# A helical minibinder against a DUF1893 protein

The starting design was a 67-residue minibinder that laid its second helix across a DUF1893 domain-containing protein from Eubacteriales. Every structure and outcome here reflects a prediction model's view of the interface, not an experiment.

Target: MDLLEQAKKALEAEGVTFAAVSSCGEKKTSQKKGIAPMMEILAECPDFLQGAAVADQVIGKAAAFLLRKGGAKYLYAKIISEHALETLQNSGIAVSYGTKVPYIINRNKDGMCPMEQTVLSVTDVEEAYGKLQEKLRELSGRN

Starting design: GAAEFEEAFERKAREYMETRDAAAFHQEMSHLLLSGEYGLTEEERARFSRMIDEFLEEYAPDYDFYY

The predicted pose of the binder on its target:
Amino acid sequence: MDLLEQAKKALEAEGVTFAAVSSCGEKKTSQKKGIAPMMEILAECPDFLQGAAVADQVIGKAAAFLLRKGGAKYLYAKIISEHALETLQNSGIAVSYGTKVPYIINRNKDGMCPMEQTVLSVTDVEEAYGKLQEKLRELSGRN
Amino acid sequence: GAAEFEEAFERKAREYMETRDAAAFHQEMSHLLLSGEYGLTEEERARFSRMIDEFLEEYAPDYDFYY
Repeated sequence: MDLLEQAKKALEAEGVTFAAVSSCGEKKTSQKKGIAPMMEILAECPDFLQGAAVADQVIGKAAAFLLRKGGAKYLYAKIISEHALETLQNSGIAVSYGTKVPYIINRNKDGMCPMEQTVLSVTDVEEAYGKLQEKLRELSGRN
Repeated sequence: GAAEFEEAFERKAREYMETRDAAAFHQEMSHLLLSGEYGLTEEERARFSRMIDEFLEEYAPDYDFYY
């Protein structure tokens, strides 16, 4: 079973929102929301995503930047935004997906997801990463 | 109109019961709701928005929305 098929199979487990299989076959899964799984990996084990296969329930532009920062090679997204696809264009990441949407909708169904909006005008991977770190601190401080 | 939206909701709800893909249900239904394609009144849009929320609360209570 190739790396991407392994990640997709891991994503089928109940509650799992994110699965990654490293180039050497090590698996990481998460039930955490949004970009948190990749932010944790990038902080704690920055080389893990290099050459990895990732399967995720929802990929927006924010997550797309993190995949580029980590050096991922394969992506399957159940839902992907057009902004994410644009960000992944010419990145060297092989992208597959279930459903494409114009943008990731927020919880209230009345606008854009805050993470997508945060990086909407960004083109630089490192700038995006810094803005996402700030945004996550802001949102988690409201816990 | 409203009848066509209800039909789309029922199709997506059936898909959810087979796939248990709460993200797909939420994102796809939300985009249909906002599209203007169905010519919904403000009152109908609010009603269908509540219907989508109630479905997710009942059948996907652990669904965590993307931030």

Helix 2 covered the target's strand residues I79, T99 and V101 and much of the loop from P102 to D110. Helix 3 met the target's K109, while the binder's C-terminal tail reached target residues K33, R107, M115 and L139. Each mutant was built on and compared with the template, meaning the best design up to that point.

## Helices 2 and 3 along the target loop

The first edit, Q27L, replaced a glutamine that lay against the target's I79, I104 and I105 and hydrogen-bonded to the I105 backbone. The predicted effect was strongly negative, and the mutant could not be placed reliably. Leucine suits nonpolar neighbours but has no amide, so the hydrogen bond probably helped locate the helix.

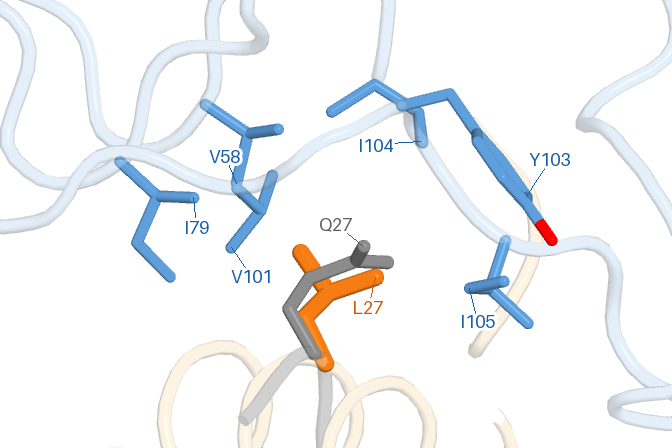
Q27L, with the old side chain in gray, the new one in orange and target residues including I79, I104 and I105 in blue. Only one of the repeated predictions is pictured each time, with dashes for its possible hydrogen bonds; the discussion ignores those that don't recur across predictions.

D53W put tryptophan in place of a helix 3 aspartate that formed a salt bridge with the target's K109. This mutant was far inferior by the score. It had no dependable placement either, perhaps because of the lost charge pair, the added bulk or both.

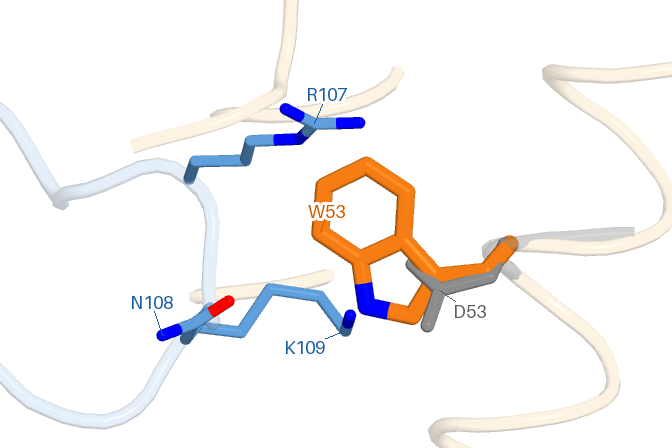
D53W laid onto the earlier design's pose, beside target residues R107, N108 and K109.

In H26F, the outgoing histidine rested against the target's K109. The predicted effect was positive, and the mutant became the template. Phenylalanine kept that contact and added the target's N106 and R107, suggesting that a larger, nonpolar ring fitted this loop more fully.

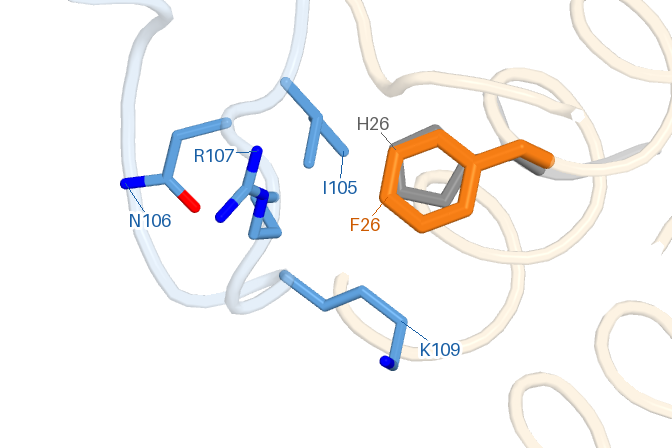
H26F beside target residues I105, N106, R107 and K109.

H31Q changed a histidine that touched the target's V101, P102, Y103 and I105 and hydrogen-bonded to the Y103 backbone. By the score, the mutant was inferior. Glutamine preserved the bond but no longer packed against P102 or Y103, a plausible cost in this template.

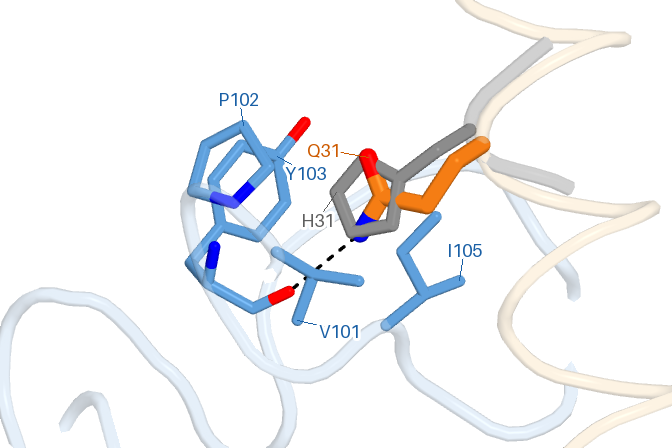
H31Q with target residues V101, P102, Y103 and I105.

## Helix 2 and the loop before it

D21Y altered a binder loop residue that leaned on the target's K78 and formed a salt bridge with it. The mutant proved superior by the score and was carried forward. Tyrosine lay against the target's L11, Q57 and K78 and hydrogen-bonded to the backbones of L11 and V16. The binder also shifted, bringing its A23 and A24 backbones into hydrogen bonds with Q57. This broader footing apparently outweighed the lost charge pair.

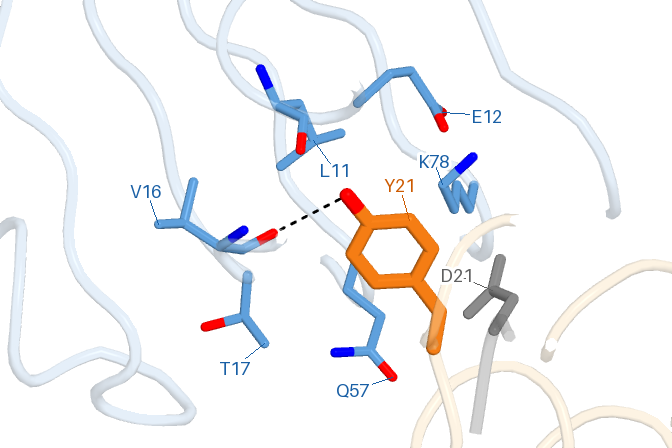
D21Y among target residues including L11, V16, Q57 and K78.

A24V enlarged an alanine that contacted the target's Q57 and I79 and made one of those backbone bonds. Its predicted effect was negative. Valine touched the target's K78 and I79, but binder positions 23 and 24 both lost their bonds to Q57. In this pose, the branched side chain may have pushed the start of the helix out of place.

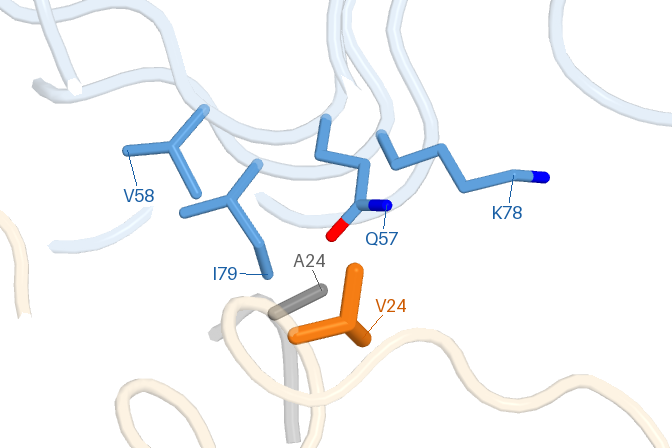
A24V beside target residues Q57, V58, K78 and I79.

H31Q was then tried on the template containing Y21, where the histidine still met the target's V101, P102, Y103 and I105. The mutant was again inferior by the score. As before, the backbone bond survived while packing against P102 and Y103 disappeared, which likely contributed.

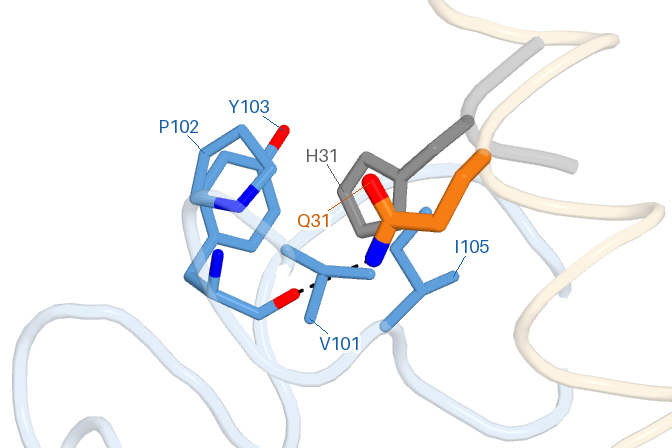
H31Q facing target residues V101, P102, Y103 and I105.

A23D added a charge where alanine touched the target's Q57 and bonded to it through the backbone. The predicted effect was negative. Aspartate kept both interactions, so the local contacts did not explain the result, although elsewhere the binder's Y21 lost its bond to the target's L11.

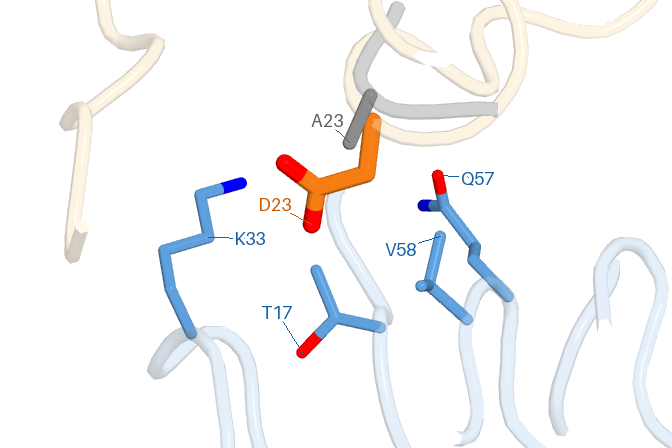
A23D near target residues T17, K33, Q57 and V58.

## The tail and the helices

F65Y added a hydroxyl to a tail ring that sat against the target's N106, R107 and C113. The mutant came out inferior by the score. Tyrosine retained only R107, to which its backbone now hydrogen-bonded. The more polar ring may have fitted the old site less well.

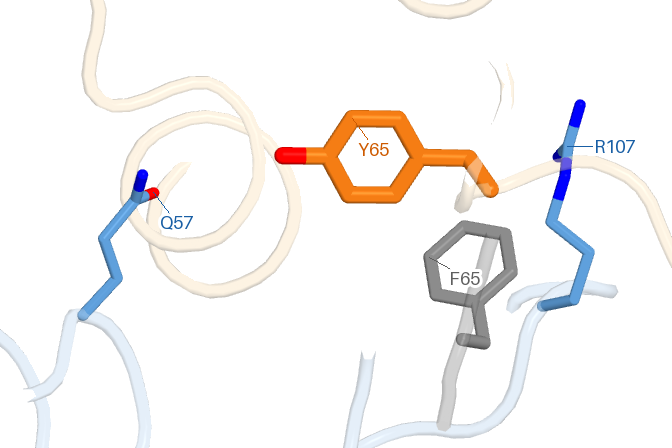
F65Y near target residues Q57 and R107, with the old binder laid onto the new pose.

Y66W replaced a tyrosine that touched the target's L139 and shared a backbone-to-backbone hydrogen bond with its I35. Here the predicted effect was negative. Tryptophan lost both and lay against the target's K33, possibly because its bulk redirected the tail.

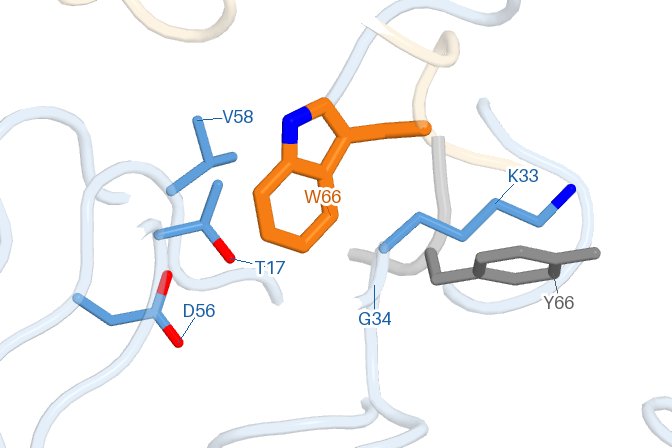
Y66W near target residues including K33 and G34, with the old binder laid onto the new pose.

D62H exchanged an aspartate that formed a salt bridge with the target's K33. The result was inferior by the score. Histidine found no lasting partner, presumably because a mostly neutral ring offered lysine little attraction.

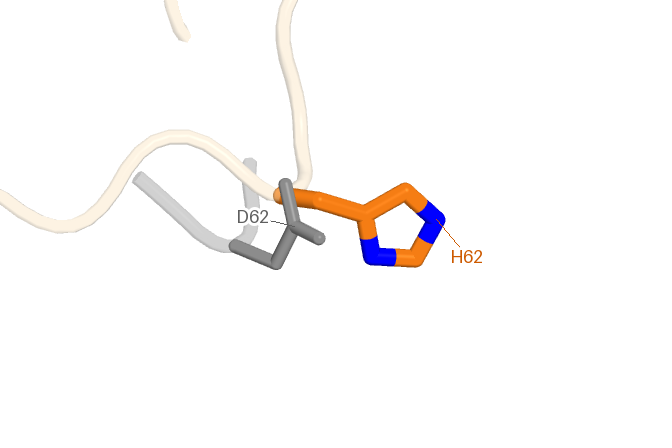
D62H, with the old binder laid onto the new pose and no target residue near enough to draw.

One mutant combined S30A, H31Q and Y67F. Serine had touched the target's I105 and K109, and histidine its usual patch around Y103. Tyrosine had contacted the target's K33, G34, V58, I104 and C113, with a backbone bond to E116. The joint predicted effect was negative. Alanine kept the serine's partners, glutamine shed the same packing as before, and phenylalanine retained only G34. No single edit could be blamed.

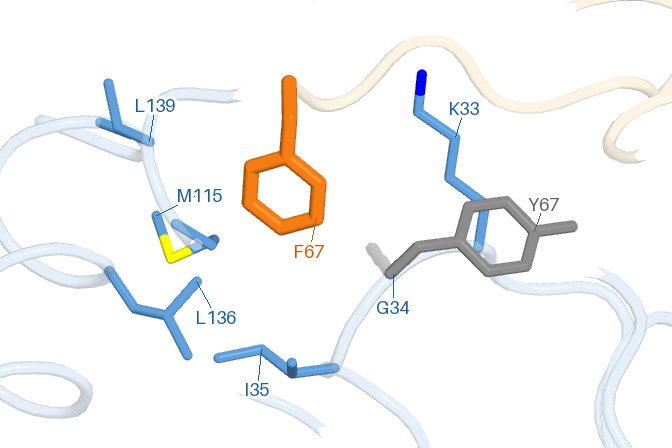
Y67F near target residues including K33, G34 and M115, with the old binder laid onto the new pose.

On helix 3, S49L replaced a serine that hydrogen-bonded to the target's K109. By the score, this mutant was far inferior. Leucine still touched the lysine but made no such bond, suggesting that the position needed a small polar group.

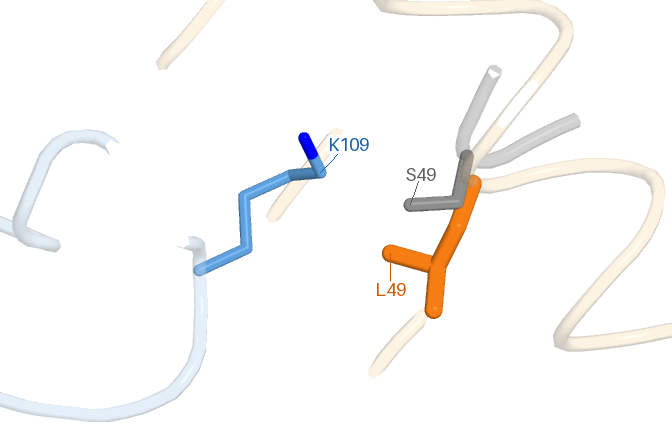
S49L beside the target's K109.

A23D, H31Q and Y67F were then combined, changing the alanine at the target's Q57, the histidine at its Y103 and the tyrosine whose partners included its K33, V58 and C113. The predicted effect was strongly negative. Aspartate added the target's V58, glutamine again covered less than histidine, and phenylalanine kept only C113. The reduced tail contact may have contributed, but the edits were not separated.

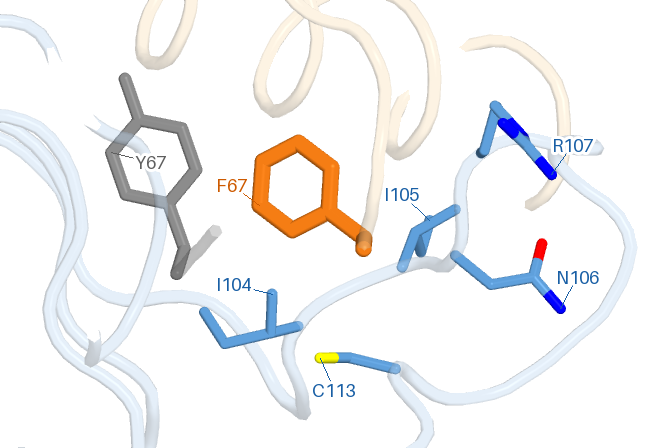
Y67F near target residues including I104, R107 and C113, with the old binder laid onto the new pose.

Another mutant joined A23D and H31Q to Y66P. The alanine and histidine had the partners just described, while the tyrosine touched the target's L139 and bonded to the backbone of its I35. This combination was superior by the score, and all three edits entered the template. The binder shifted, with proline against the target's R107, aspartate against Q57 and V58, and glutamine still bonded to Y103. The binder's R20 also gained a salt bridge with the target's E14. Proline restricts the backbone and may have favored a pose that suited the other two edits, each unfavorable alone, but it was never tested by itself.

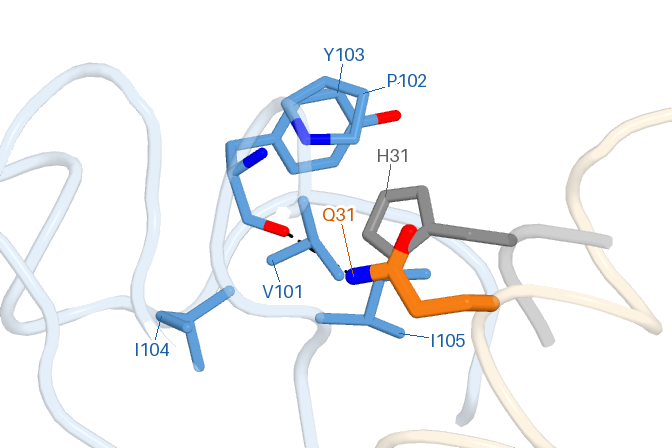
H31Q alongside target residues V101 through I105.

## Around the target's I79 and K109

A24V was repeated on this template, where alanine touched the target's K78 and made a backbone bond to its Q57. This time the predicted effect was positive, and the edit was kept. Valine contacted the target's Q57, K78 and I79 without giving up the bond. The shifted pose seemed to have made room for a side chain that had earlier disrupted it.

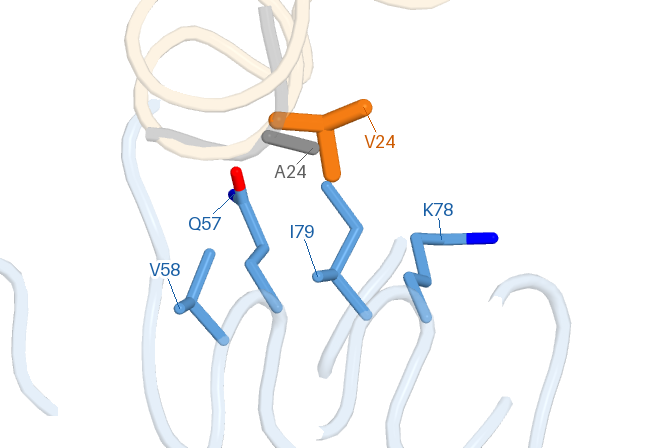
A24V among target residues Q57, V58, K78 and I79.

D53F replaced an aspartate that by now formed salt bridges with both R107 and K109 of the target. The mutant was far inferior by the score. Phenylalanine lay against both but could pair with neither charge. Together with D53W, this pointed to a need for the carboxylate.

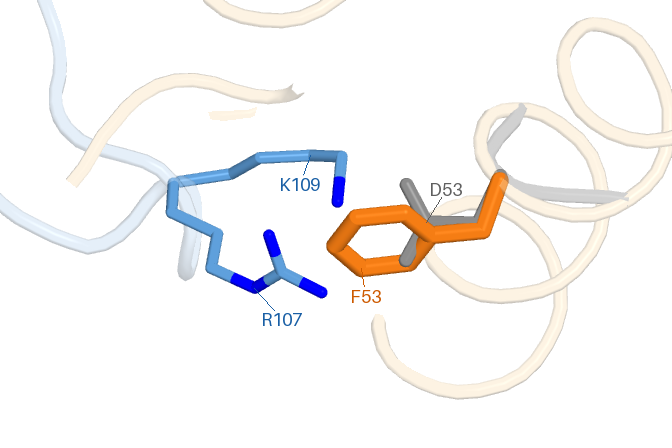
D53F beside target residues R107 and K109.

F26V, L34F and Y67R came together. On the target, phenylalanine had touched N106, R107 and K109; leucine I105, K109 and D110; and tyrosine K33, G34, P114, M115, L136 and L139. Their predicted effect was strongly negative. Valine had no stable contact, the new phenylalanine met the target's Y103, I105, D110 and G111, and arginine only grazed its L139 and S140. Lost aromatic packing at binder positions 26 and 67 was a plausible cause, though none of the edits was isolated.

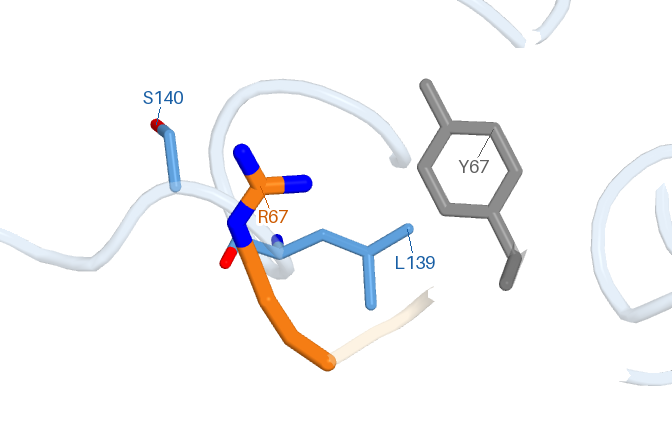
Y67R near target residues L139 and S140, with the old binder laid onto the new pose.

E28V changed a glutamate that rested on the target's I79. The mutant was far inferior by the score. Valine scarcely reached I79, and the binder's Q27 lost contact with it too. A short, β-branched residue may have lacked the reach or unsettled the helix, although these contact changes were modest for so large a drop.

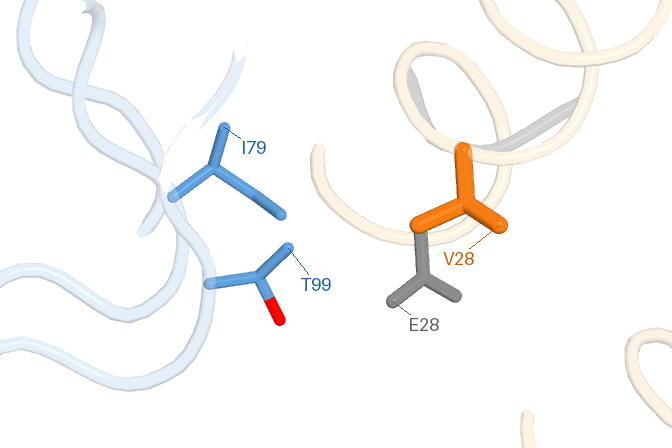
E28V near target residues I79 and T99.

## The interface as a whole

The best design carried D21Y, A23D, A24V, H26F, H31Q and Y66P. It was far superior to the start by the score, and its interface was predicted with confidence.

Final design: GAAEFEEAFERKAREYMETRYADVFFQEMSQLLLSGEYGLTEEERARFSRMIDEFLEEYAPDYDFPY

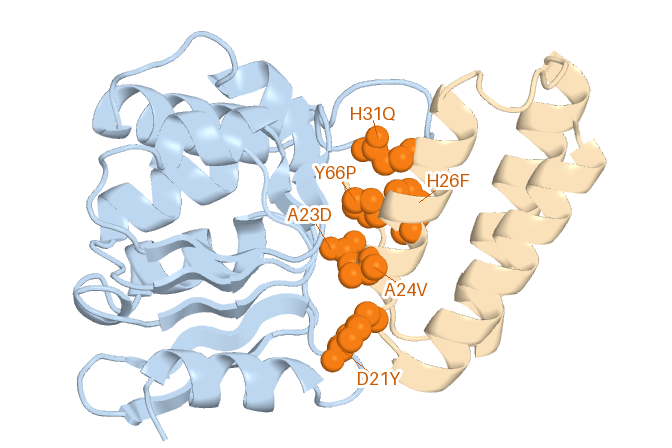
The final complex, with the target in pale blue, the binder in pale orange and side chains that differ from the start as orange spheres.

The predictions favored a binder whose second helix combined packing with well-placed hydrogen bonds. That meant an aromatic ring at position 26 against the target loop, glutamine at 27 bonded to the target's I105 backbone, and the longer glutamate over valine at 28. On helix 3, they favored a small hydroxyl at 49 for the target's K109 and a carboxylate at 53 for its R107 and K109. The hydrophobic replacements tried at binder positions 27, 28, 49 and 53 were the clearest edits to avoid.

Near the target's Q57 and K78, the predictions preferred tyrosine at binder position 21 and intact backbone bonds from positions 23 and 24. In the tail, they favored keeping the acidic D62 and the nonpolar F65, and probably Y67, which was changed only alongside other residues. The binder's D23, V24 and Q31 depended on context: each was unfavorable alone on an earlier template, and they were favored only in the shifted designs that also carried P66.